# Replacements in a nanobody against a heavy-metal-binding protein

The target is a heavy-metal-binding protein from Flavobacterium croceum.

Target sequence: MSFKKLFSICILASLISCLGYSPTPYFTRLAEEQKCDNPPTQVDLYFEGEPTNFSYTKIGIIEVKGGYTDKDDVVINSMKQEAIKRCCNAIIGIKKMYSTEQMGILFDSKNQEKYQAVVYYGIAVQKK

Starting nanobody, numbered sequentially along the chain: DVQLVESGGGLVQPGGSLRLSCAASGRTSSRPKFGWFRQAPGKAREFVVAIVAVFVVYDAVSLEGRFTISRDNAKNTVYLQINSLRPEDTAVYYCASRSPSVSDGSVRSGDYGYWGQGTLVTVSS

Here is the predicted structure of the unmutated complex.
Amino acid sequence: MSFKKLFSICILASLISCLGYSPTPYFTRLAEEQKCDNPPTQVDLYFEGEPTNFSYTKIGIIEVKGGYTDKDDVVINSMKQEAIKRCCNAIIGIKKMYSTEQMGILFDSKNQEKYQAVVYYGIAVQKK
Amino acid sequence: DVQLVESGGGLVQPGGSLRLSCAASGRTSSRPKFGWFRQAPGKAREFVVAIVAVFVVYDAVSLEGRFTISRDNAKNTVYLQINSLRPEDTAVYYCASRSPSVSDGSVRSGDYGYWGQGTLVTVSS
């Protein structure tokens, strides 16, 4: 299989993941935007407090807030896909938080259902 | 609508310290990003430091040792502590907050949708 076909398959898979009810990530760039010719196939995760025994370049900050009923794995997968899109093979300093959100109740405008949304933050990096 | 009001600027001696405040009012984003910018006389406005979610990003390493950003969520206020002030720190300091419509932007860019009026910091020679 040629390099261009492998690259196209990886990009298409990432786009399909974005279309299937994944929560939308927010990305804040820290480095100059660059072309991603060889997107990584996996993303290593390092939570806040975990040692990173490698050199890296910080590319951006990823924030993902899950929707109603989204669990950790759905939110983390969205983080990984955003990192891949940005040519990052690791996310460091990952922190889990919760956000209290409100959801309207049909036919009852005075009552809203409250729920806890899972929120993850992390720094997308390129290992050197 | 978010309104930002800076305060705490003034005249200081080299080596002195100041704490700038940015009080935010109105509806704030659930994805908080606050930045401090400064504009020296005759120069373009430049990025100083931002707090994005729980992360702090400085423009340069030298600022990291002298500038400290913090946030008090109860007061909806962001602070900038400036220590060891130098004459080159003389500038109007602006607080900025993220536009809620931007999901992909540079920490250094003008994608901040809300800006304060600025507070003047003068470091005498």

All structures and binding changes are computed by a model that assesses predicted interfaces; none is measured.

## Round 1: p.Val52Ala + p.Val107Tyr

Binder Val52 in CDR2 rests against target Thr28 and Ile61. Val107 in CDR3 touches target Thr28 and Leu30 and shares a backbone hydrogen bond with Arg29. With both replaced, predicted binding is far weaker than at the start. The variant cannot be placed reliably; lost packing at 52 or crowding at 107 could be responsible.

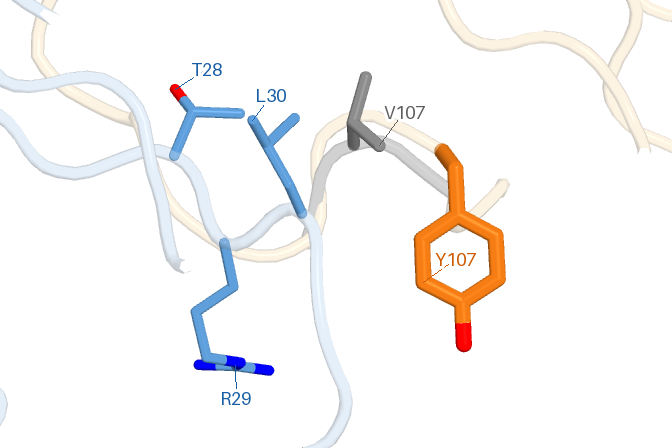
Close-up of p.Val107Tyr laid onto the starting pose, with the old side chain gray, the new one orange, and target Thr28, Arg29 and Leu30 blue. These views use one predicted model apiece and draw its polar contacts as dashes; the discussion ignores those that don't recur across predictions.

## Round 2: p.Pro100Arg

Pro100 in CDR3 has no consistent contact with the target. Arginine here scores far below the starting design and yields no dependable complex. Contacts do not explain this, although proline's rigid ring may help shape the loop.

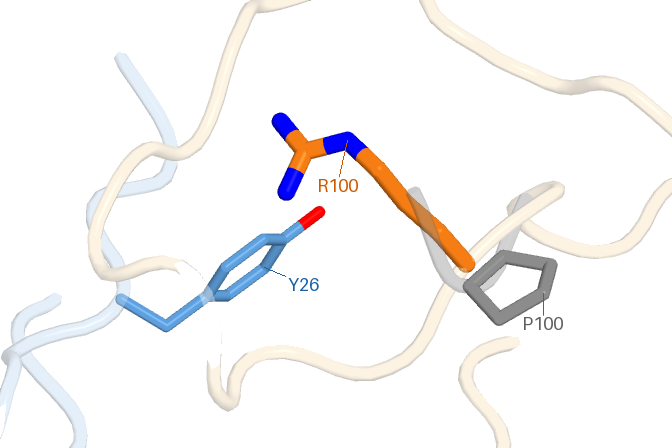
The p.Pro100Arg replacement on the starting pose, with target Tyr26.

## Round 3: p.Arg98Leu + p.Gly105Val

In CDR3, Arg98 grazes target Tyr26, while Gly105 forms backbone hydrogen bonds with target strand residues Phe27 and Arg29. The pair is computed to be highly unfavorable. The binding geometry becomes uncertain, perhaps because branched valine obstructs the backbone pairing, though neither replacement is isolated.

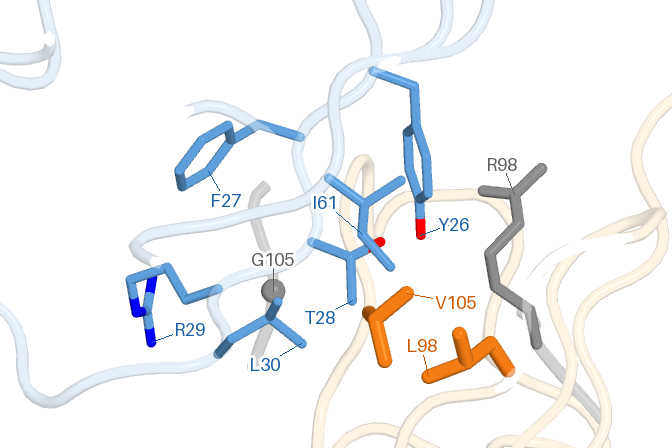
Both p.Gly105Val and p.Arg98Leu on the starting pose, with target Tyr26 through Leu30 and Ile61.

## Round 4: p.Arg98Phe + p.Asp104Gln

Binder Arg98 only brushes target Tyr26, whereas Asp104, also in CDR3, forms a salt bridge with Arg86 on a target helix. Predicted binding is weaker than for the starting design. No reliable placement emerges. Neutral glutamine cannot keep the salt bridge, a plausible cost, but Phe98 may also contribute.

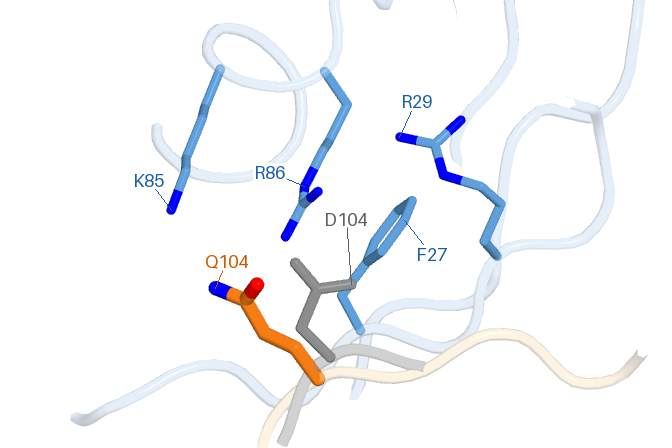
The p.Asp104Gln site with target Phe27, Arg29, Lys85 and Arg86.

## Round 5: p.Gly105Thr

Binder Gly105, the backbone partner of target Phe27 and Arg29, now changes alone. The variant scores far below the start, and its position on the target is unresolved. Glycine's small size and flexibility probably allow a close approach that threonine prevents.

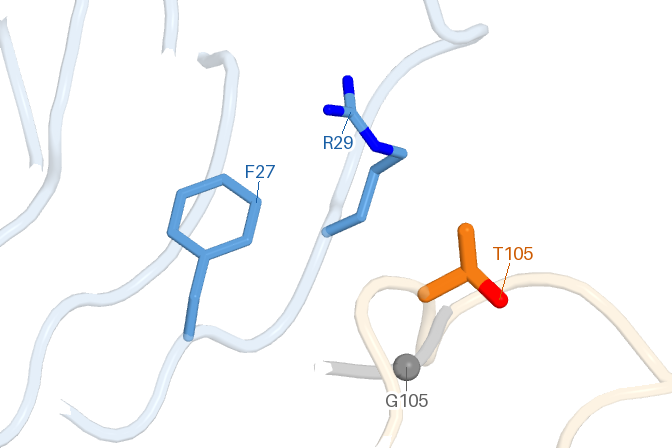
The p.Gly105Thr site with target Phe27 and Arg29.

## Round 6: p.Val54Pro

Val54 in CDR2 makes marginal contact with target Lys95. Proline is computed to be strongly unfavorable relative to the start. The model settles on no clear arrangement; proline's restricted backbone may fit poorly with the surrounding sequence.

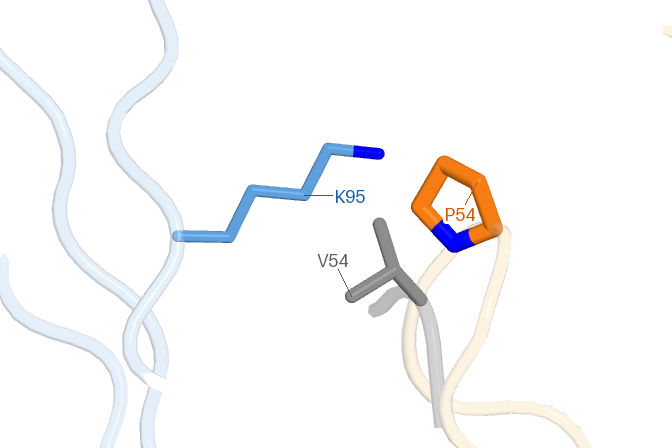
The p.Val54Pro replacement on the starting pose, with target Lys95.

## Round 7: p.Arg31Asn + p.Pro100Arg

Arg31 in CDR1 lies against target Tyr26 and Glu63, while binder Pro100 lacks a regular partner. Predicted binding is much weaker than at the start, with no trustworthy pose. Because p.Pro100Arg alone already causes a large loss, the effect of the shorter, neutral Asn31 remains unknown.

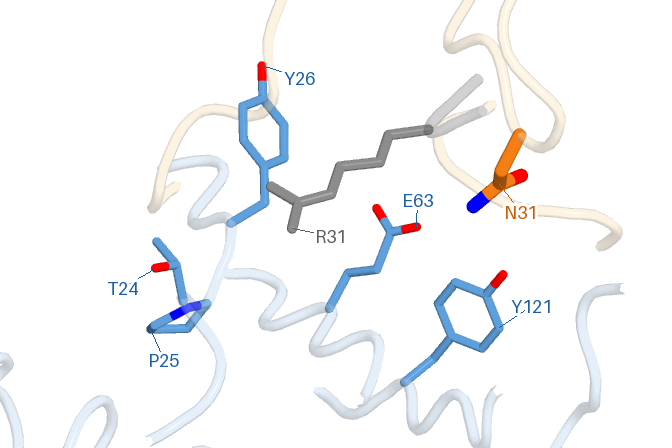
The p.Arg31Asn replacement on the starting pose, with target Tyr26, Glu63 and Tyr121.

## Round 8: p.Val102Ile + p.Gly105Pro

In CDR3, Val102 lightly touches target Tyr26, and Gly105 pairs with target Phe27 and Arg29. This variant scores far below the start, still the best design so far. Its contacts cannot be assigned. Proline lacks the amide hydrogen used in strand pairing, making it the likelier cause.

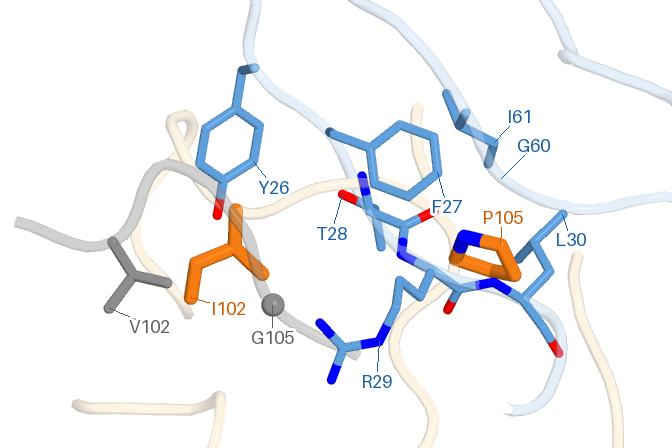
Both p.Gly105Pro and p.Val102Ile on the starting pose, with target Tyr26 through Leu30, Gly60 and Ile61.

## Round 9: p.Phe55Tyr + p.Ser103Arg

Phe55 in CDR2 sits against target Ile61, Tyr121, Gly122 and Ile123. Ser103 in CDR3 touches target Tyr26 and pairs with the Phe27 backbone. Predicted binding is stronger, and both replacements carry forward.

Binder Tyr55 keeps the packing and adds hydrogen bonds to the target backbone at Gly93, Tyr121 and Gly122. Binder Arg103 retains serine's contacts and also reaches target Thr24, touching it and hydrogen bonding to its backbone. Either gain might outweigh a hydrogen bond lost between binder Ser30 and target Lys65.

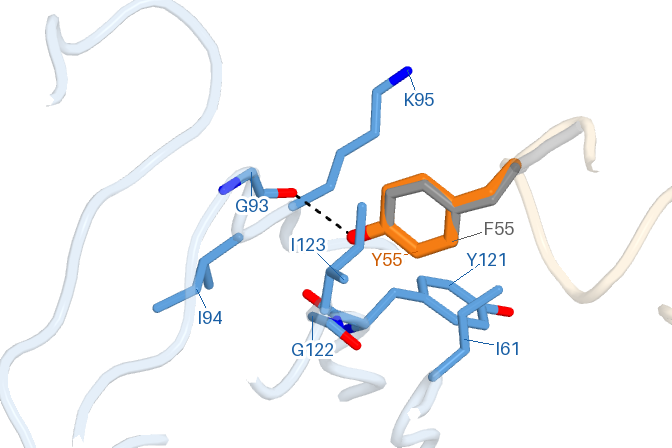
The p.Phe55Tyr site with target Ile61, Gly93 and Tyr121 through Ile123.

## Round 10: p.Val52Trp + p.Ala53Tyr

In CDR2, Val52 contacts target Thr28 and Ile61, and Ala53 contacts target Tyr121. Against the best design so far, the pair is computed to be very unfavorable. No credible complex results, possibly because two aromatic rings exceed the available space.

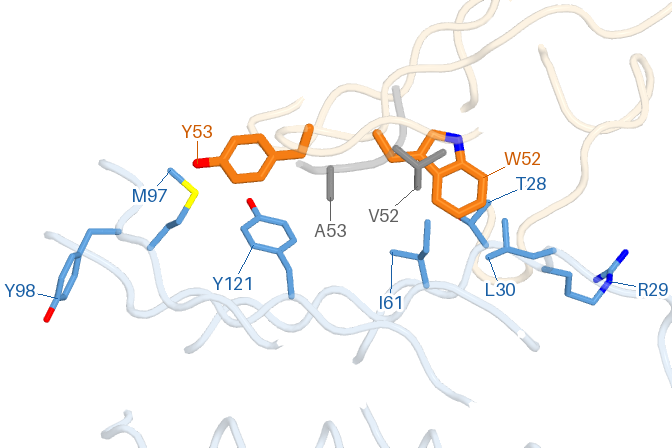
Both p.Val52Trp and p.Ala53Tyr on the earlier pose, with target Thr28, Ile61, Met97 and Tyr121.

## Round 11: p.Ala53Gly + p.Val54Pro + p.Val107Leu

Binder Ala53 touches target Tyr121, and its neighbor Val54 now rests on target Lys95 and Tyr121. Binder Val107 contacts target Thr28 and Leu30 and pairs with the Arg29 backbone. The combination scores above the best design so far, and all three replacements are kept.

Pro54 extends its packing to target Met97, while Gly53 only skims target Tyr121. Leu107 keeps valine's packing but loses the backbone bond. Since proline alone is unfavorable in round 6, the adjacent glycine may supply flexibility it needs, although Leu107 or the round 9 replacements could also matter.

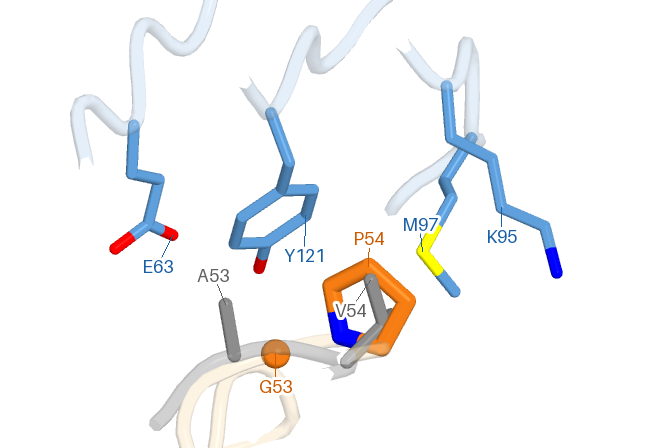
The p.Val54Pro and p.Ala53Gly sites with target Glu63, Lys95, Met97 and Tyr121.

## Round 12: p.Tyr55Phe

Binder Tyr55 covers target Ile61 and Tyr121 through Ile123, with hydrogen bonds to the backbone of Gly93, Tyr121 and Gly122. Restoring phenylalanine is computed to be favorable, giving the new best design so far.

The packing persists without those bonds, while binder Ser30 gains a hydrogen bond, and Arg31 a salt bridge, with target Glu101. Tyrosine's hydroxyl may not repay the cost of shedding water here, or its removal may let CDR1 settle better.

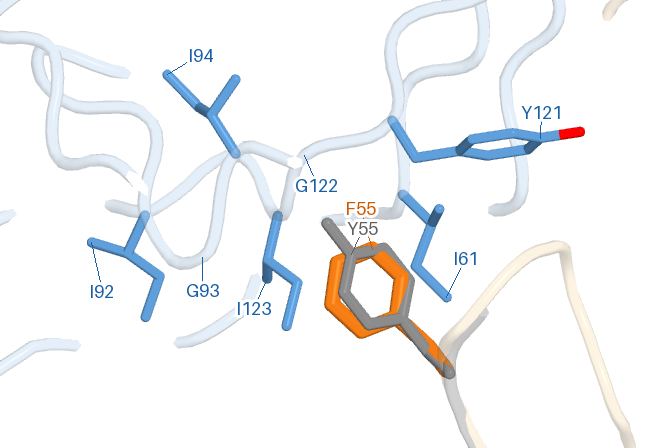
The p.Tyr55Phe site with target Ile61, Gly93 and Tyr121 through Ile123.

## Round 13: p.Ser30Tyr + p.Arg31Tyr + p.Pro100Gln

Binder Ser30 hydrogen bonds to target Glu101. Its neighbor Arg31 forms salt bridges with target Glu63 and Glu101 and touches Lys65, Ser99 and Val119. The backbone of binder Pro100 now bonds to target Tyr26. Predicted binding is essentially unchanged, and the replacements are not kept.

Tyr31 loses steady contact, but Tyr30 hydrogen bonds to target Glu63 and Tyr121 and lies against Lys65 and Ser99. Gln100 preserves the backbone bond. Elsewhere in the binder, Pro32 and Arg98 gain packing, while Lys33 loses its salt bridge and Arg98 its hydrogen bond. Gains and losses appear to cancel.

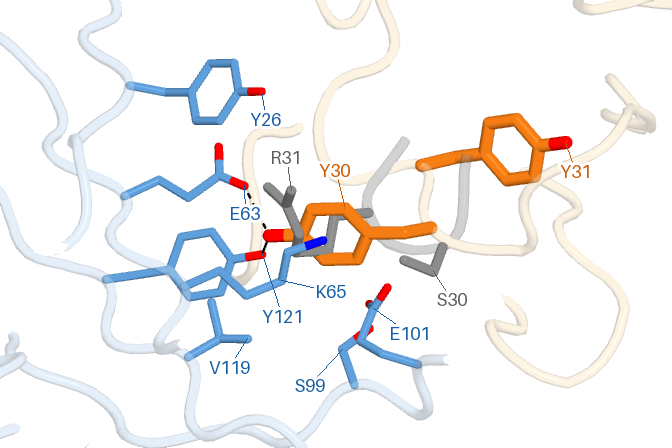
The p.Ser30Tyr and p.Arg31Tyr sites with target Glu63, Lys65, Ser99, Glu101 and Tyr121.

## Round 14: p.Arg103Asn

Binder Arg103 lies along target Thr24 and Tyr26 and pairs with the Phe27 backbone. Asparagine scores below the best design so far. It keeps the Tyr26 and Phe27 contacts but misses Thr24, suggesting that arginine's reach matters.

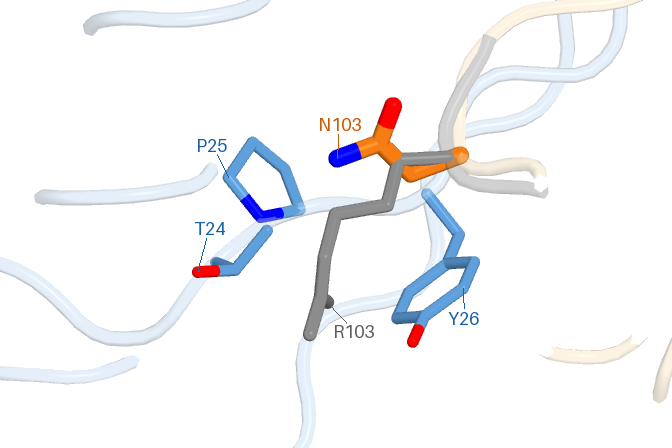
The p.Arg103Asn site with target Thr24, Pro25 and Tyr26.

## Round 15: p.Lys33Phe + p.Arg98Leu + p.Pro100Arg

Lys33 in CDR1 forms a salt bridge with target Glu63. In CDR3, Arg98 hydrogen bonds to target Thr28, and the Pro100 backbone to target Tyr26. Predicted binding is weaker, so the best design so far stands.

Phe33 contacts target Thr28 and Leu98 grazes it, but neither keeps its predecessor's polar interaction. Arg100 retains the backbone bond while bringing positive charge near target Lys65. Binder Asp104 approaches the similarly charged target Glu33, and CDR1 contacts rearrange. Lost polar bonds and repulsion probably share responsibility.

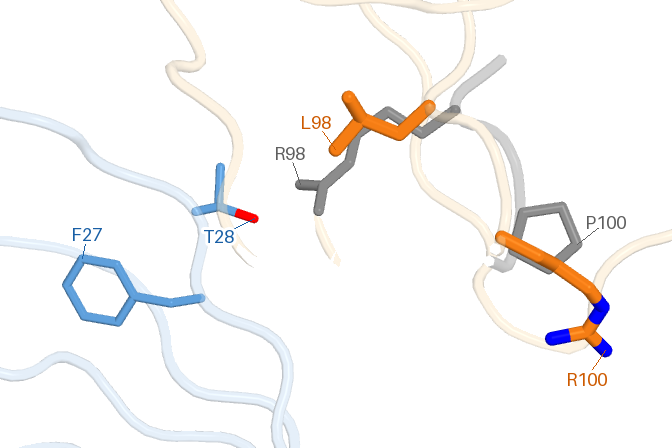
The p.Pro100Arg and p.Arg98Leu sites with target Phe27 and Thr28.

## Final design: p.Ala53Gly + p.Val54Pro + p.Ser103Arg + p.Val107Leu

The round 12 design is best overall, with a confidently modelled interface and far stronger predicted binding than the start.

Final sequence: DVQLVESGGGLVQPGGSLRLSCAASGRTSSRPKFGWFRQAPGKAREFVVAIVGPFVVYDAVSLEGRFTISRDNAKNTVYLQINSLRPEDTAVYYCASRSPSVRDGSLRSGDYGYWGQGTLVTVSS

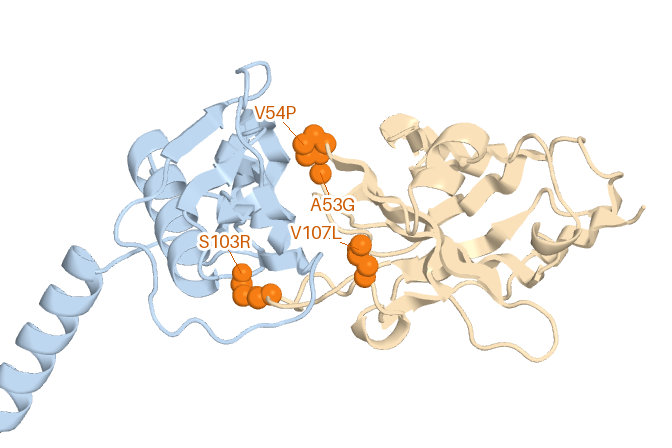
The final complex, with the target pale blue, the binder pale orange and side chains that differ from the start as orange spheres.

The predictions favor a CDR3 that pairs its backbone with target Phe27 and Arg29. That loop does best with glycine at 105, a long arginine at 103 reaching target Thr24, an acid at 104 facing target Arg86, and an aliphatic residue at 107 against target Thr28 and Leu30.

In CDR2, they favor phenylalanine at 55 on the target patch of Ile61 and Tyr121 through Ile123, valine at 52, and proline at 54 accompanied by Gly53 and Leu107. Positive side chains at binder positions 31 and 33 complement the target's Glu63 and Glu101 patch, although a tyrosine-bearing CDR1 variant fares comparably.

The predictions disfavor replacing binder Gly105, placing arginine at 100, or putting bulky aromatics at both 52 and 53. Extra hydrogen bonds, as with Tyr55, do not ensure stronger predicted binding.